Student: A phenylalanine on a loop stands out at this site, with several binder side chains gathered around it. The target is a putative leucine-rich repeat domain, L domain-containing protein from Rosa, possibly just one domain of it: MELVTVLNIFTSIDFSCNRFNGSIPEKIGELKSLHALNLSNNALTGVVPSSLCNLSQLESLDLSKNKLSGQIPPALTKLTFLAFLNLSYNQLVGRIPSGAQFSTFDAASFKGNKGLWGLH

The starting design is a 70-residue minibinder: QNRLDLEFIVVVQARLADRLGGANRVTVEGDTARGVFFRDLSLTEAFDLAQPHIEEFAGHPLTISARRRQ

A model of the two together, with the target as the first chain:
């Protein structure tokens, strides 16, 4: 029995660059095994669901280039493995959360949201 | 809500897995992809289609994507 081969466990959803509209469903927080989520470059509206904080294994989140509104959920600071975030070019408002890994994301991650403010 | 004609693509990297089943299941040696064409698919429906694959292939590298068919 050979045991030297190692596979990286990585679950990814890429629905970017389509014409999806409507809101991001709150049930997305049930996909607990998800490591990467890309919904960029669609016509999505509504809020960034706070249930995303339930995706404790999430490493990459791209929601850029949509029509998302409301505040960035502060609970997203609980995503301790998140290494890539892109929320640019939306209609987000309010304070950029200032906890944990959020302080490491570049300003480019938040660009194009006239209503966002805060240190980054 | 806009519904789209999409190619829903499931990619499973499972070298030793072998599966028989519907259009949303793909099993071969090495990396593989299988496209399934859906008419009039919403984002909610796309997540509903993705969820069983995430559960079935837990512990294996998995990429689920959707792209417009043109």
């Amino acid at each position: 029995m050979e045991l030297v081969t190692v596979l990286n466990i990585f679950t990814s959803i890429d629905f970017s660059c389509n014409r999806f509209n409507g809101s991001i469903p709150e049930k997305i927080g049930e996909l607990k095994s998800l490591h990467a989520l890309n919904l960029s470059n669609n016509a999505l509206t509504g809020v960034v669901p706070s249930s995303l904080c339930n995706l404790s294994q999430l490493e990459s989140l791209d929601l850029s280039k949509n029509k998302l509104s409301g505040q960035i959920p502060p609970a997203l600071t609980k995503l301790t493995f998140l290494a890539f975030l892109n929320l640019s070019y939306n209609q987000l408002v309010g304070r950029i959360p200032s906890g944990a890994q959020f302080s490491t994301f570049d300003a480019a991650s938040f660009k194009g949201n006239k209503g966002l403010w805060g240190l980054h | 809500q806009n519904r789209l004609d999409l190619e829903f693509i499931v990619v499973v990297q499972a070298r030793l897995a072998d599966r028989l089943g519907g259009a949303n299941r793909v099993t071969v040696e090495g990396d593989t992809a299988r496209g399934v064409f859906f008419r009039d698919l919403s984002l909610t429906e796309a997540f509903d289609l993705a969820q069983p694959h995430i559960e079935e292939f837990a512990g294996h590298p998995l990429t689920i994507s959707a792209r417009r068919r043109q």

How do they meet?

Tutor: All structures and binding outcomes here are computed predictions, not measurements. That phenylalanine is target F15. The binder's fourth strand pairs backbone to backbone with target F10, S12 and D14, while its first helix and first strand cover a hydrophobic patch around target F15 and F20. Each design is compared with the baseline, meaning the best so far.

Student: Binder R67, on the fourth strand, only grazes target N18. Does R67S show enhanced predicted affinity over the baseline?

Tutor: No, diminished. The design has no reliable pose, so its contacts cannot tell us why.

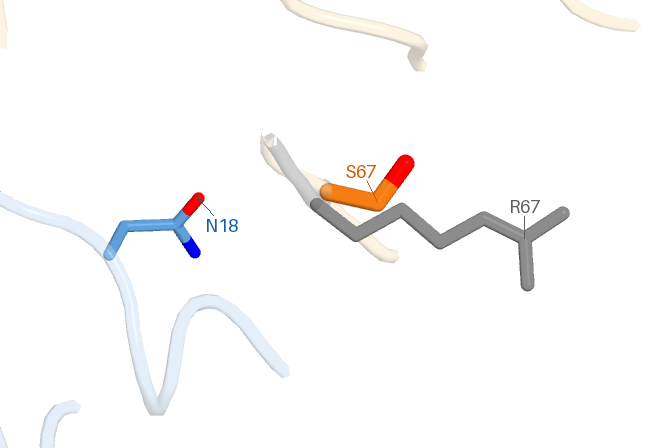
Binder edit R67S, with the old side chain gray, the new one orange and target N18 blue. Here and below, any dashes link polar atoms that lie close in one sampled model; the discussion ignores those that don't recur across predictions.

Student: Binder P61, in a loop, lightly brushes target N8 and F10. Does P61T lose affinity?

Tutor: Yes, a large loss is predicted, and the binder's placement becomes uncertain. Proline restricts the backbone, so it may hold the loop in shape just ahead of the pairing strand.

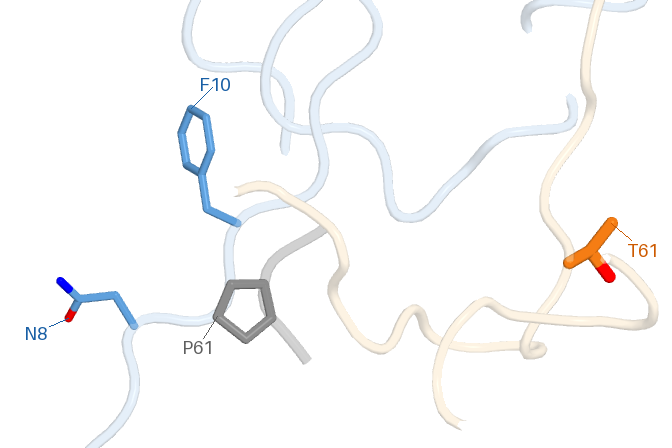
P61T overlaid on the earlier pose, beside target N8 and F10.

Student: Back at binder R67, on the fringe of target N18, is R67N an improvement or a regression?

Tutor: A predicted regression, with no trustworthy arrangement of the chains. Asparagine is short, polar and generally a poor strand former, which may matter here.

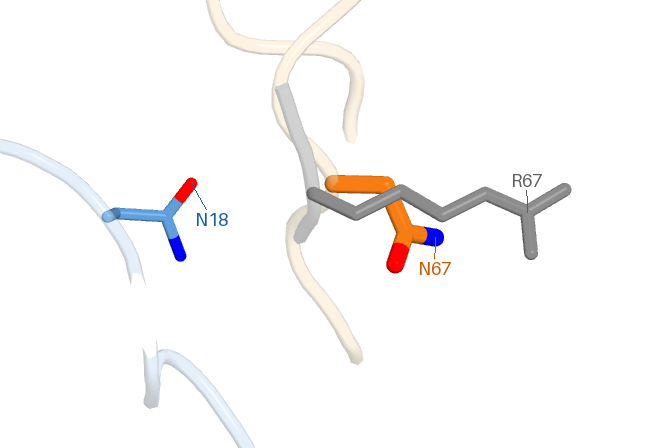
R67N beside target N18.

Student: What happens to binding when that same arginine becomes histidine, in R67H?

Tutor: Modelled binding deteriorates. The histidine still skims target N18. Binder T63 trades packing against target S12 for a hydrogen bond, and binder A46 picks up target F20, but binder L4 and L6 lose target R19 and F20 respectively. That loosening of the first strand may outweigh the gains.

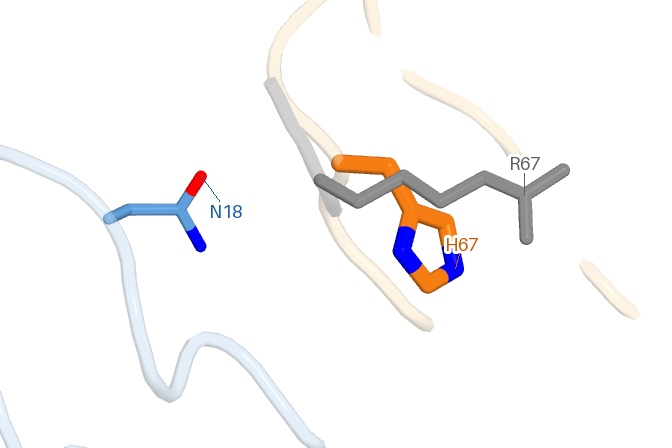
R67H beside target N18.

Student: Binder A46, in the first helix, rests against target F15 and F20. Does A46M enhance affinity?

Tutor: No, predicted affinity is greatly diminished, and no dependable pose emerges. Methionine is hydrophobic too, so size is the likely problem: alanine lets the helix lie close to both rings.

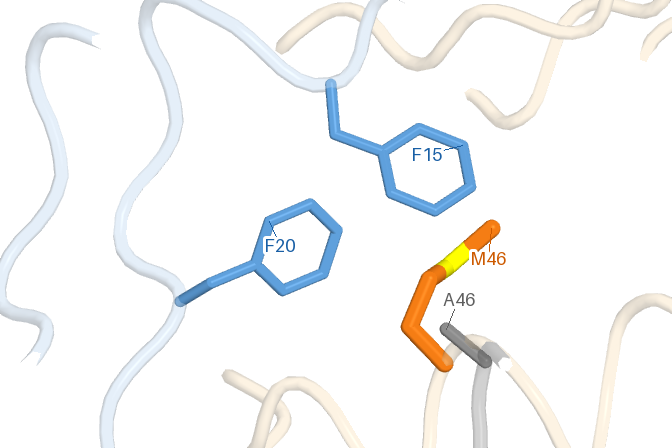
A46M with target F15 and F20.

Student: Binder I64, on the fourth strand, makes backbone hydrogen bonds with target S12 and D14 and leans on F15. Does I64V lose affinity?

Tutor: Yes, affinity is predicted to fall, and the pose is uncertain. Valine suits strands and offers the same backbone groups, but with one carbon fewer it may fill the space beside target F15 less well.

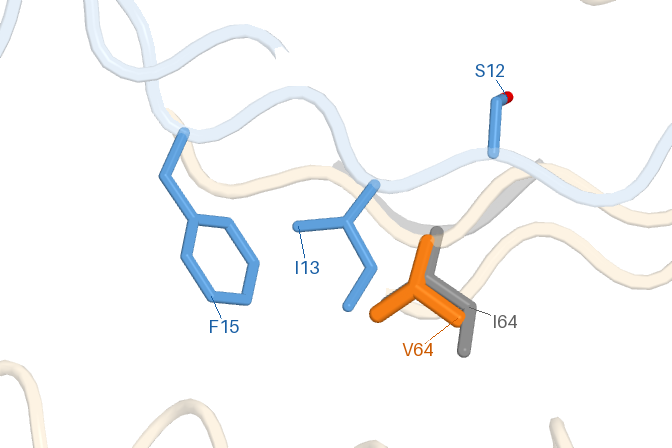
I64V with target S12, I13 and F15.

Student: Binder G59 is a loop residue in faint contact with target I9. Is G59I an improvement or a regression?

Tutor: A regression in computed binding, without a reliable complex to inspect. Glycine allows backbone angles that isoleucine resists, so the edit may strain the loop.

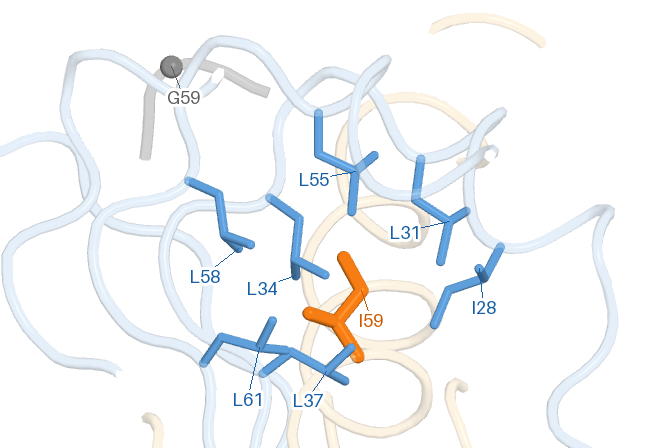
G59I overlaid on the earlier pose, with target residues including L31, L34 and L37.

Student: What happens to binding when binder P61, lightly touching target N8 and F10, takes a negative charge in P61E?

Tutor: It is expected to deteriorate sharply. No convincing pose is found. Neutral threonine also fares badly, which points more to the missing proline than to the charge.

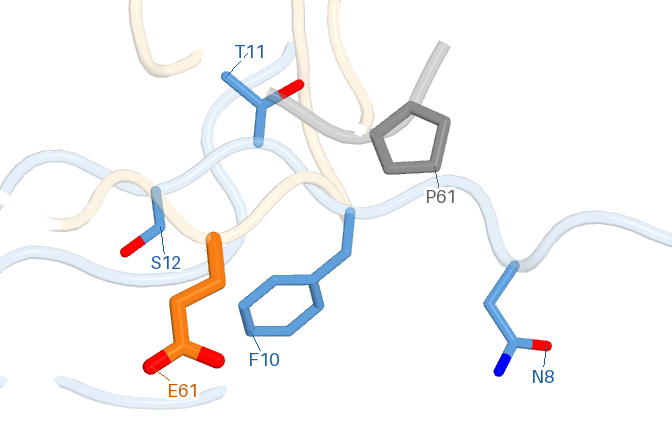
P61E overlaid on the earlier pose, near target N8, F10, T11 and S12.

Student: Does P61H, putting an aromatic ring at that same spot, enhance affinity?

Tutor: No, it is much diminished in the prediction, again with no settled pose. Histidine's ring does not close onto the backbone as proline's does, so the result fits the idea that loop shape matters.

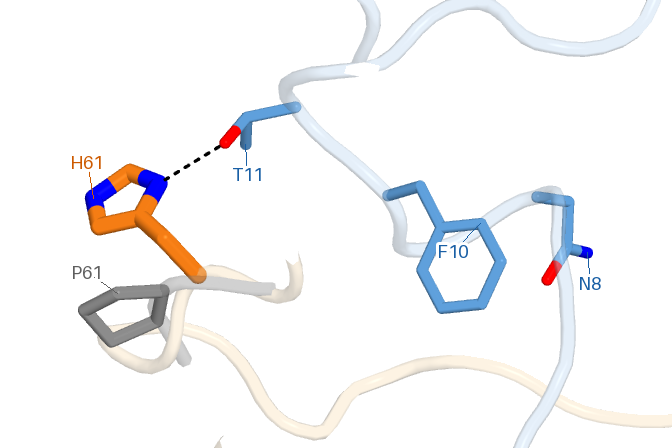
P61H near target N8, F10 and T11.

Student: Binder R68, on the fourth strand, lies against target N18, hydrogen bonds to it through the backbone, and sits near target R19. Does R68L lose affinity?

Tutor: No, it gains predicted affinity and becomes the baseline. Leucine keeps both interactions with target N18 and now packs against R19. The likely benefit is that repulsion between positive charges gives way to contact with the target arginine's hydrocarbon stem. Binder Q1 and N2 also gain hydrogen bonds to the backbone of target S23 and R19 respectively, and N2 meets target F20, although binder I64 loses its packing with target F15.

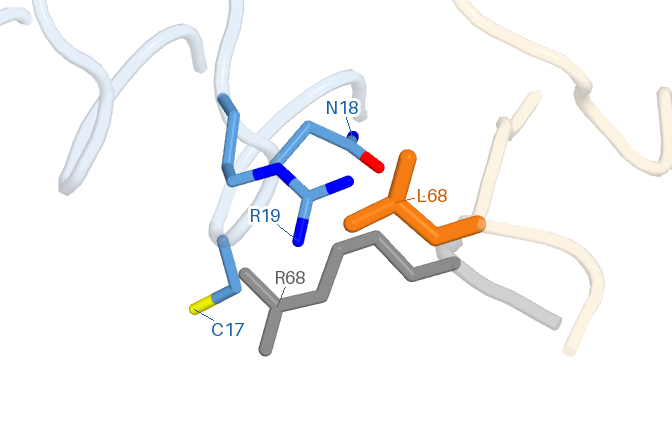
R68L with target C17, N18 and R19.

Student: Binder L16, in a loop, just reaches target T5 and L7. With R68L in place, is L16F an improvement or a regression?

Tutor: A predicted regression. The phenylalanine finds no consistent contact with the target. Binder L43 gains packing with target F15 and I24, but those new contacts of binder Q1 and N2 disappear. The effect may be indirect, through a shift in how the binder sits.

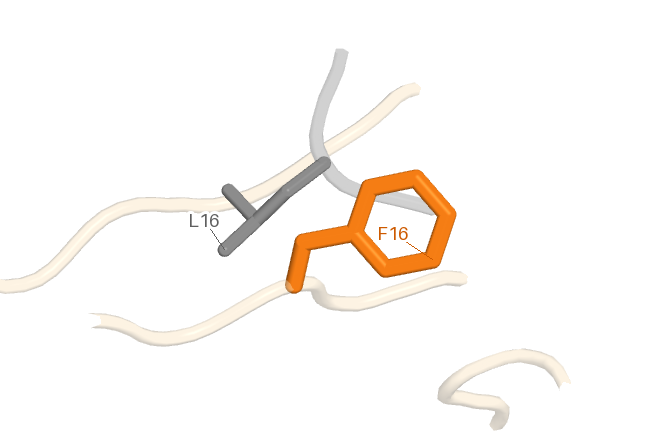
L16F with the old binder overlaid on the new pose and no target residue near enough to draw.

Student: Binder Q51, in the first helix, lies against target L31. What happens to binding with Q51E?

Tutor: Modelled binding deteriorates severely, leaving the pose in doubt. The shape hardly changes, so charge is the suspect: glutamate is costly to bury against leucine and may be repelled by nearby target E30.

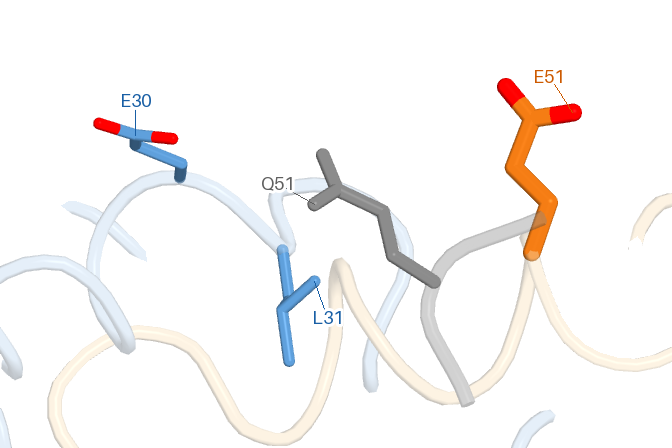
Q51E overlaid on the earlier pose, beside target E30 and L31.

Student: Binder L62, on the fourth strand, pairs its backbone with target F10 and S12. Does L62F show enhanced affinity?

Tutor: No, predicted affinity drops steeply, and the binder cannot be placed with confidence. Backbone hydrogen bonds need the strands close together, and a bulky ring might wedge them apart or disturb the binder's own core.

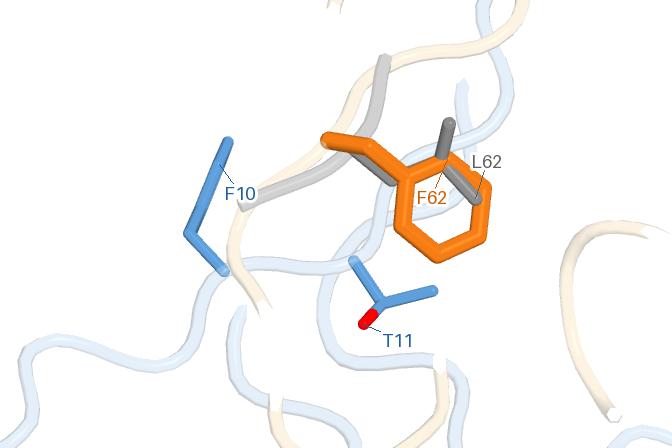
L62F beside target F10 and T11.

Student: Binder F47 reaches from the first helix to target I13, F15, P25, I28, L31, L37 and L39. Does F47K lose affinity?

Tutor: Yes, the computed loss is large, with no credible pose. Those residues form a hydrophobic pocket well suited to a phenyl ring. Lysine would probably fill it poorly and bury a charge as well.

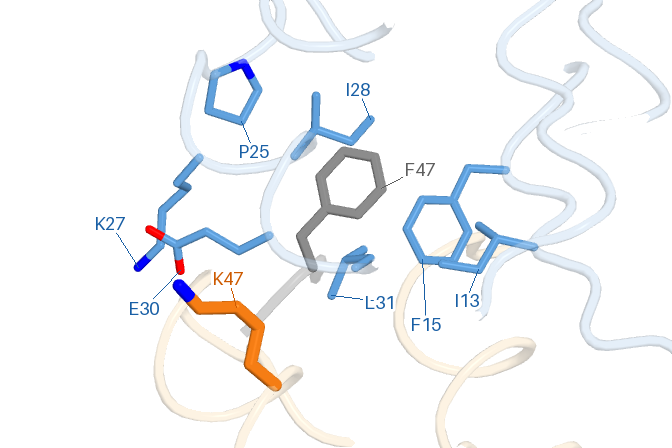
F47K overlaid on the earlier pose, among target residues including I13, F15, P25, I28 and L31.

Student: Binder A66, on the fourth strand, touches target F15 and makes backbone hydrogen bonds to D14 and N18. Is A66L an improvement or a regression?

Tutor: A major regression in predicted binding. The pose is unresolved, but as at binder position 46, there may be room for little more than a methyl group beside target F15.

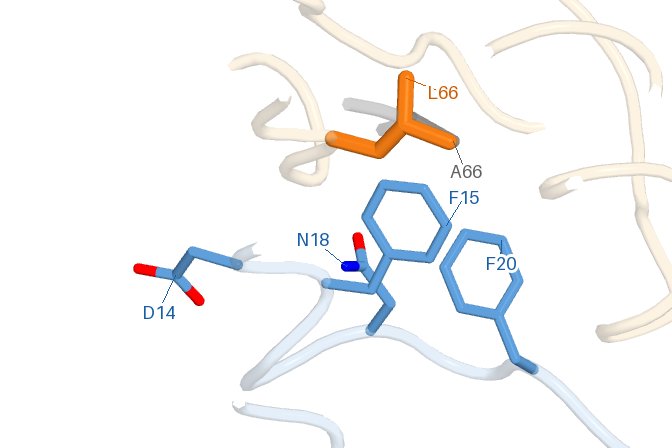
A66L with target D14, F15, N18 and F20.

Student: Binder T63, on the same strand, makes only glancing contact with target S12 in the baseline. What happens with T63I?

Tutor: Predicted binding improves greatly, and T63I+R68L becomes the baseline. Isoleucine still only grazes target S12. Binder I64 regains target F15, while binder I54 and L68 lose packing with target I13 and N18 respectively. These contacts hardly explain so large a gain. Isoleucine strongly favors strands, so it may steady the segment that pairs with the target.

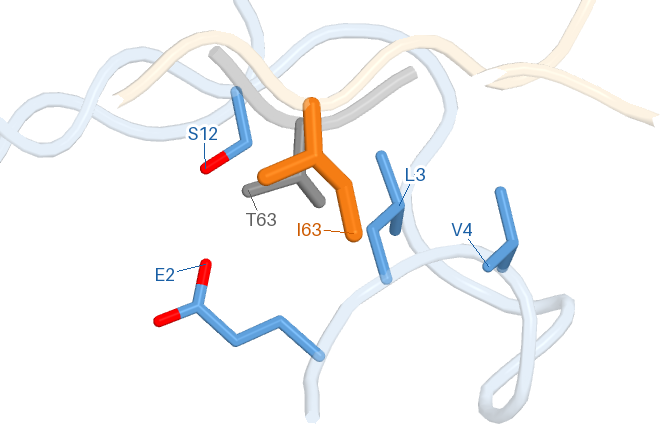
T63I with target E2, L3, V4 and S12.

Student: Binder L43, in the first helix, nestles against target F20, P25 and L44. Does L43K enhance affinity over this baseline?

Tutor: No, it is predicted to be far weaker, and no stable placement emerges. As at binder position 47, a charged group would presumably have to shed water to enter nonpolar surroundings.

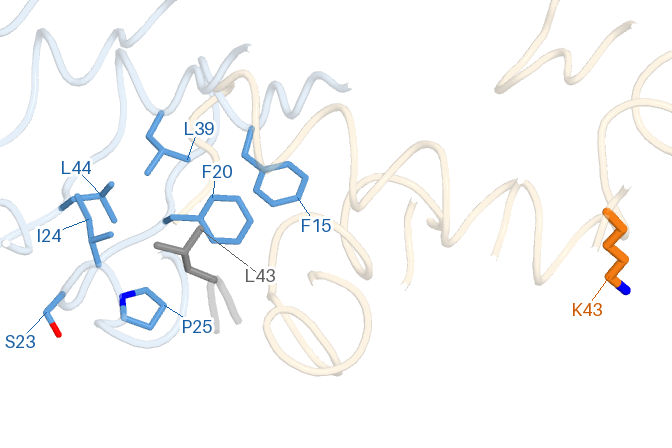
L43K overlaid on the earlier pose, with target residues including F20, P25 and L44.

Student: Binder R67 still just brushes target N18. Does R67L lose affinity?

Tutor: No, predicted affinity is about preserved, but with no gain the baseline keeps arginine. Leucine makes the same marginal contact. Since serine, asparagine and histidine do worse, a sizeable aliphatic portion may matter more here than charge, though those edits are made on the starting design.

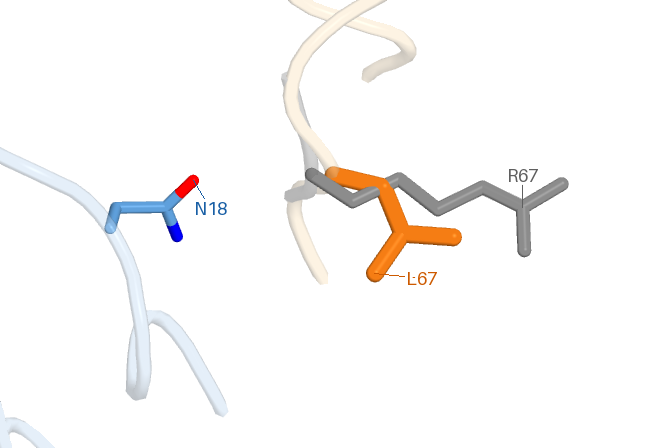
R67L beside target N18.

Student: Which design comes out best overall?

Tutor: T63I+R68L, which is predicted to bind far better than the start and has a confidently modelled interface: QNRLDLEFIVVVQARLADRLGGANRVTVEGDTARGVFFRDLSLTEAFDLAQPHIEEFAGHPLIISARLRQ

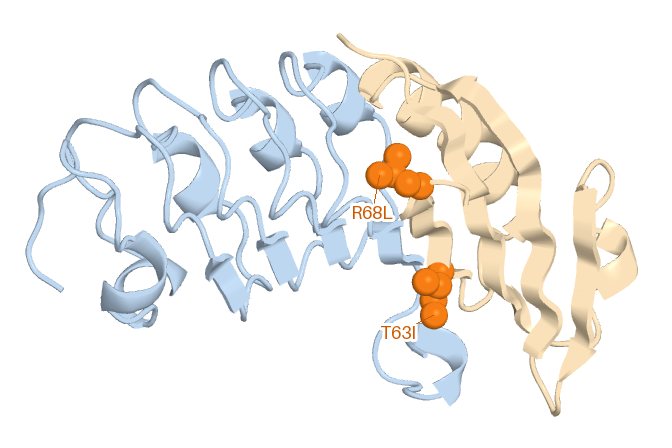
The whole final complex, with the target pale blue, the binder pale orange and the side chains of T63I+R68L as orange spheres.

Student: So what does this target want from a binder?

Tutor: The predictions favor a paired strand beside a closely fitted hydrophobic face. Binder L62, I64 and A66 supply backbone hydrogen bonds to target F10, S12 and D14. That strand does best with proline leading into it at 61, isoleucine at 63 and 64, arginine or leucine at 67, and leucine at 68 beside target R19.

On the helix, the predictions favor hydrophobic side chains at binder 43 and 47, with F47 filling the pocket next to target F15, and neutral glutamine at 51. Binder L4, L6 and F8 help cover target F20 and F15, and binder D48 forms a salt bridge with target K27, though no edit tests these.

The predictions argue against charges at binder 43, 47 and 51, extra bulk at 46, 62 and 66, trimming I64, and replacing the loop residues L16, G59 or P61, which seem to matter despite scarcely touching the target.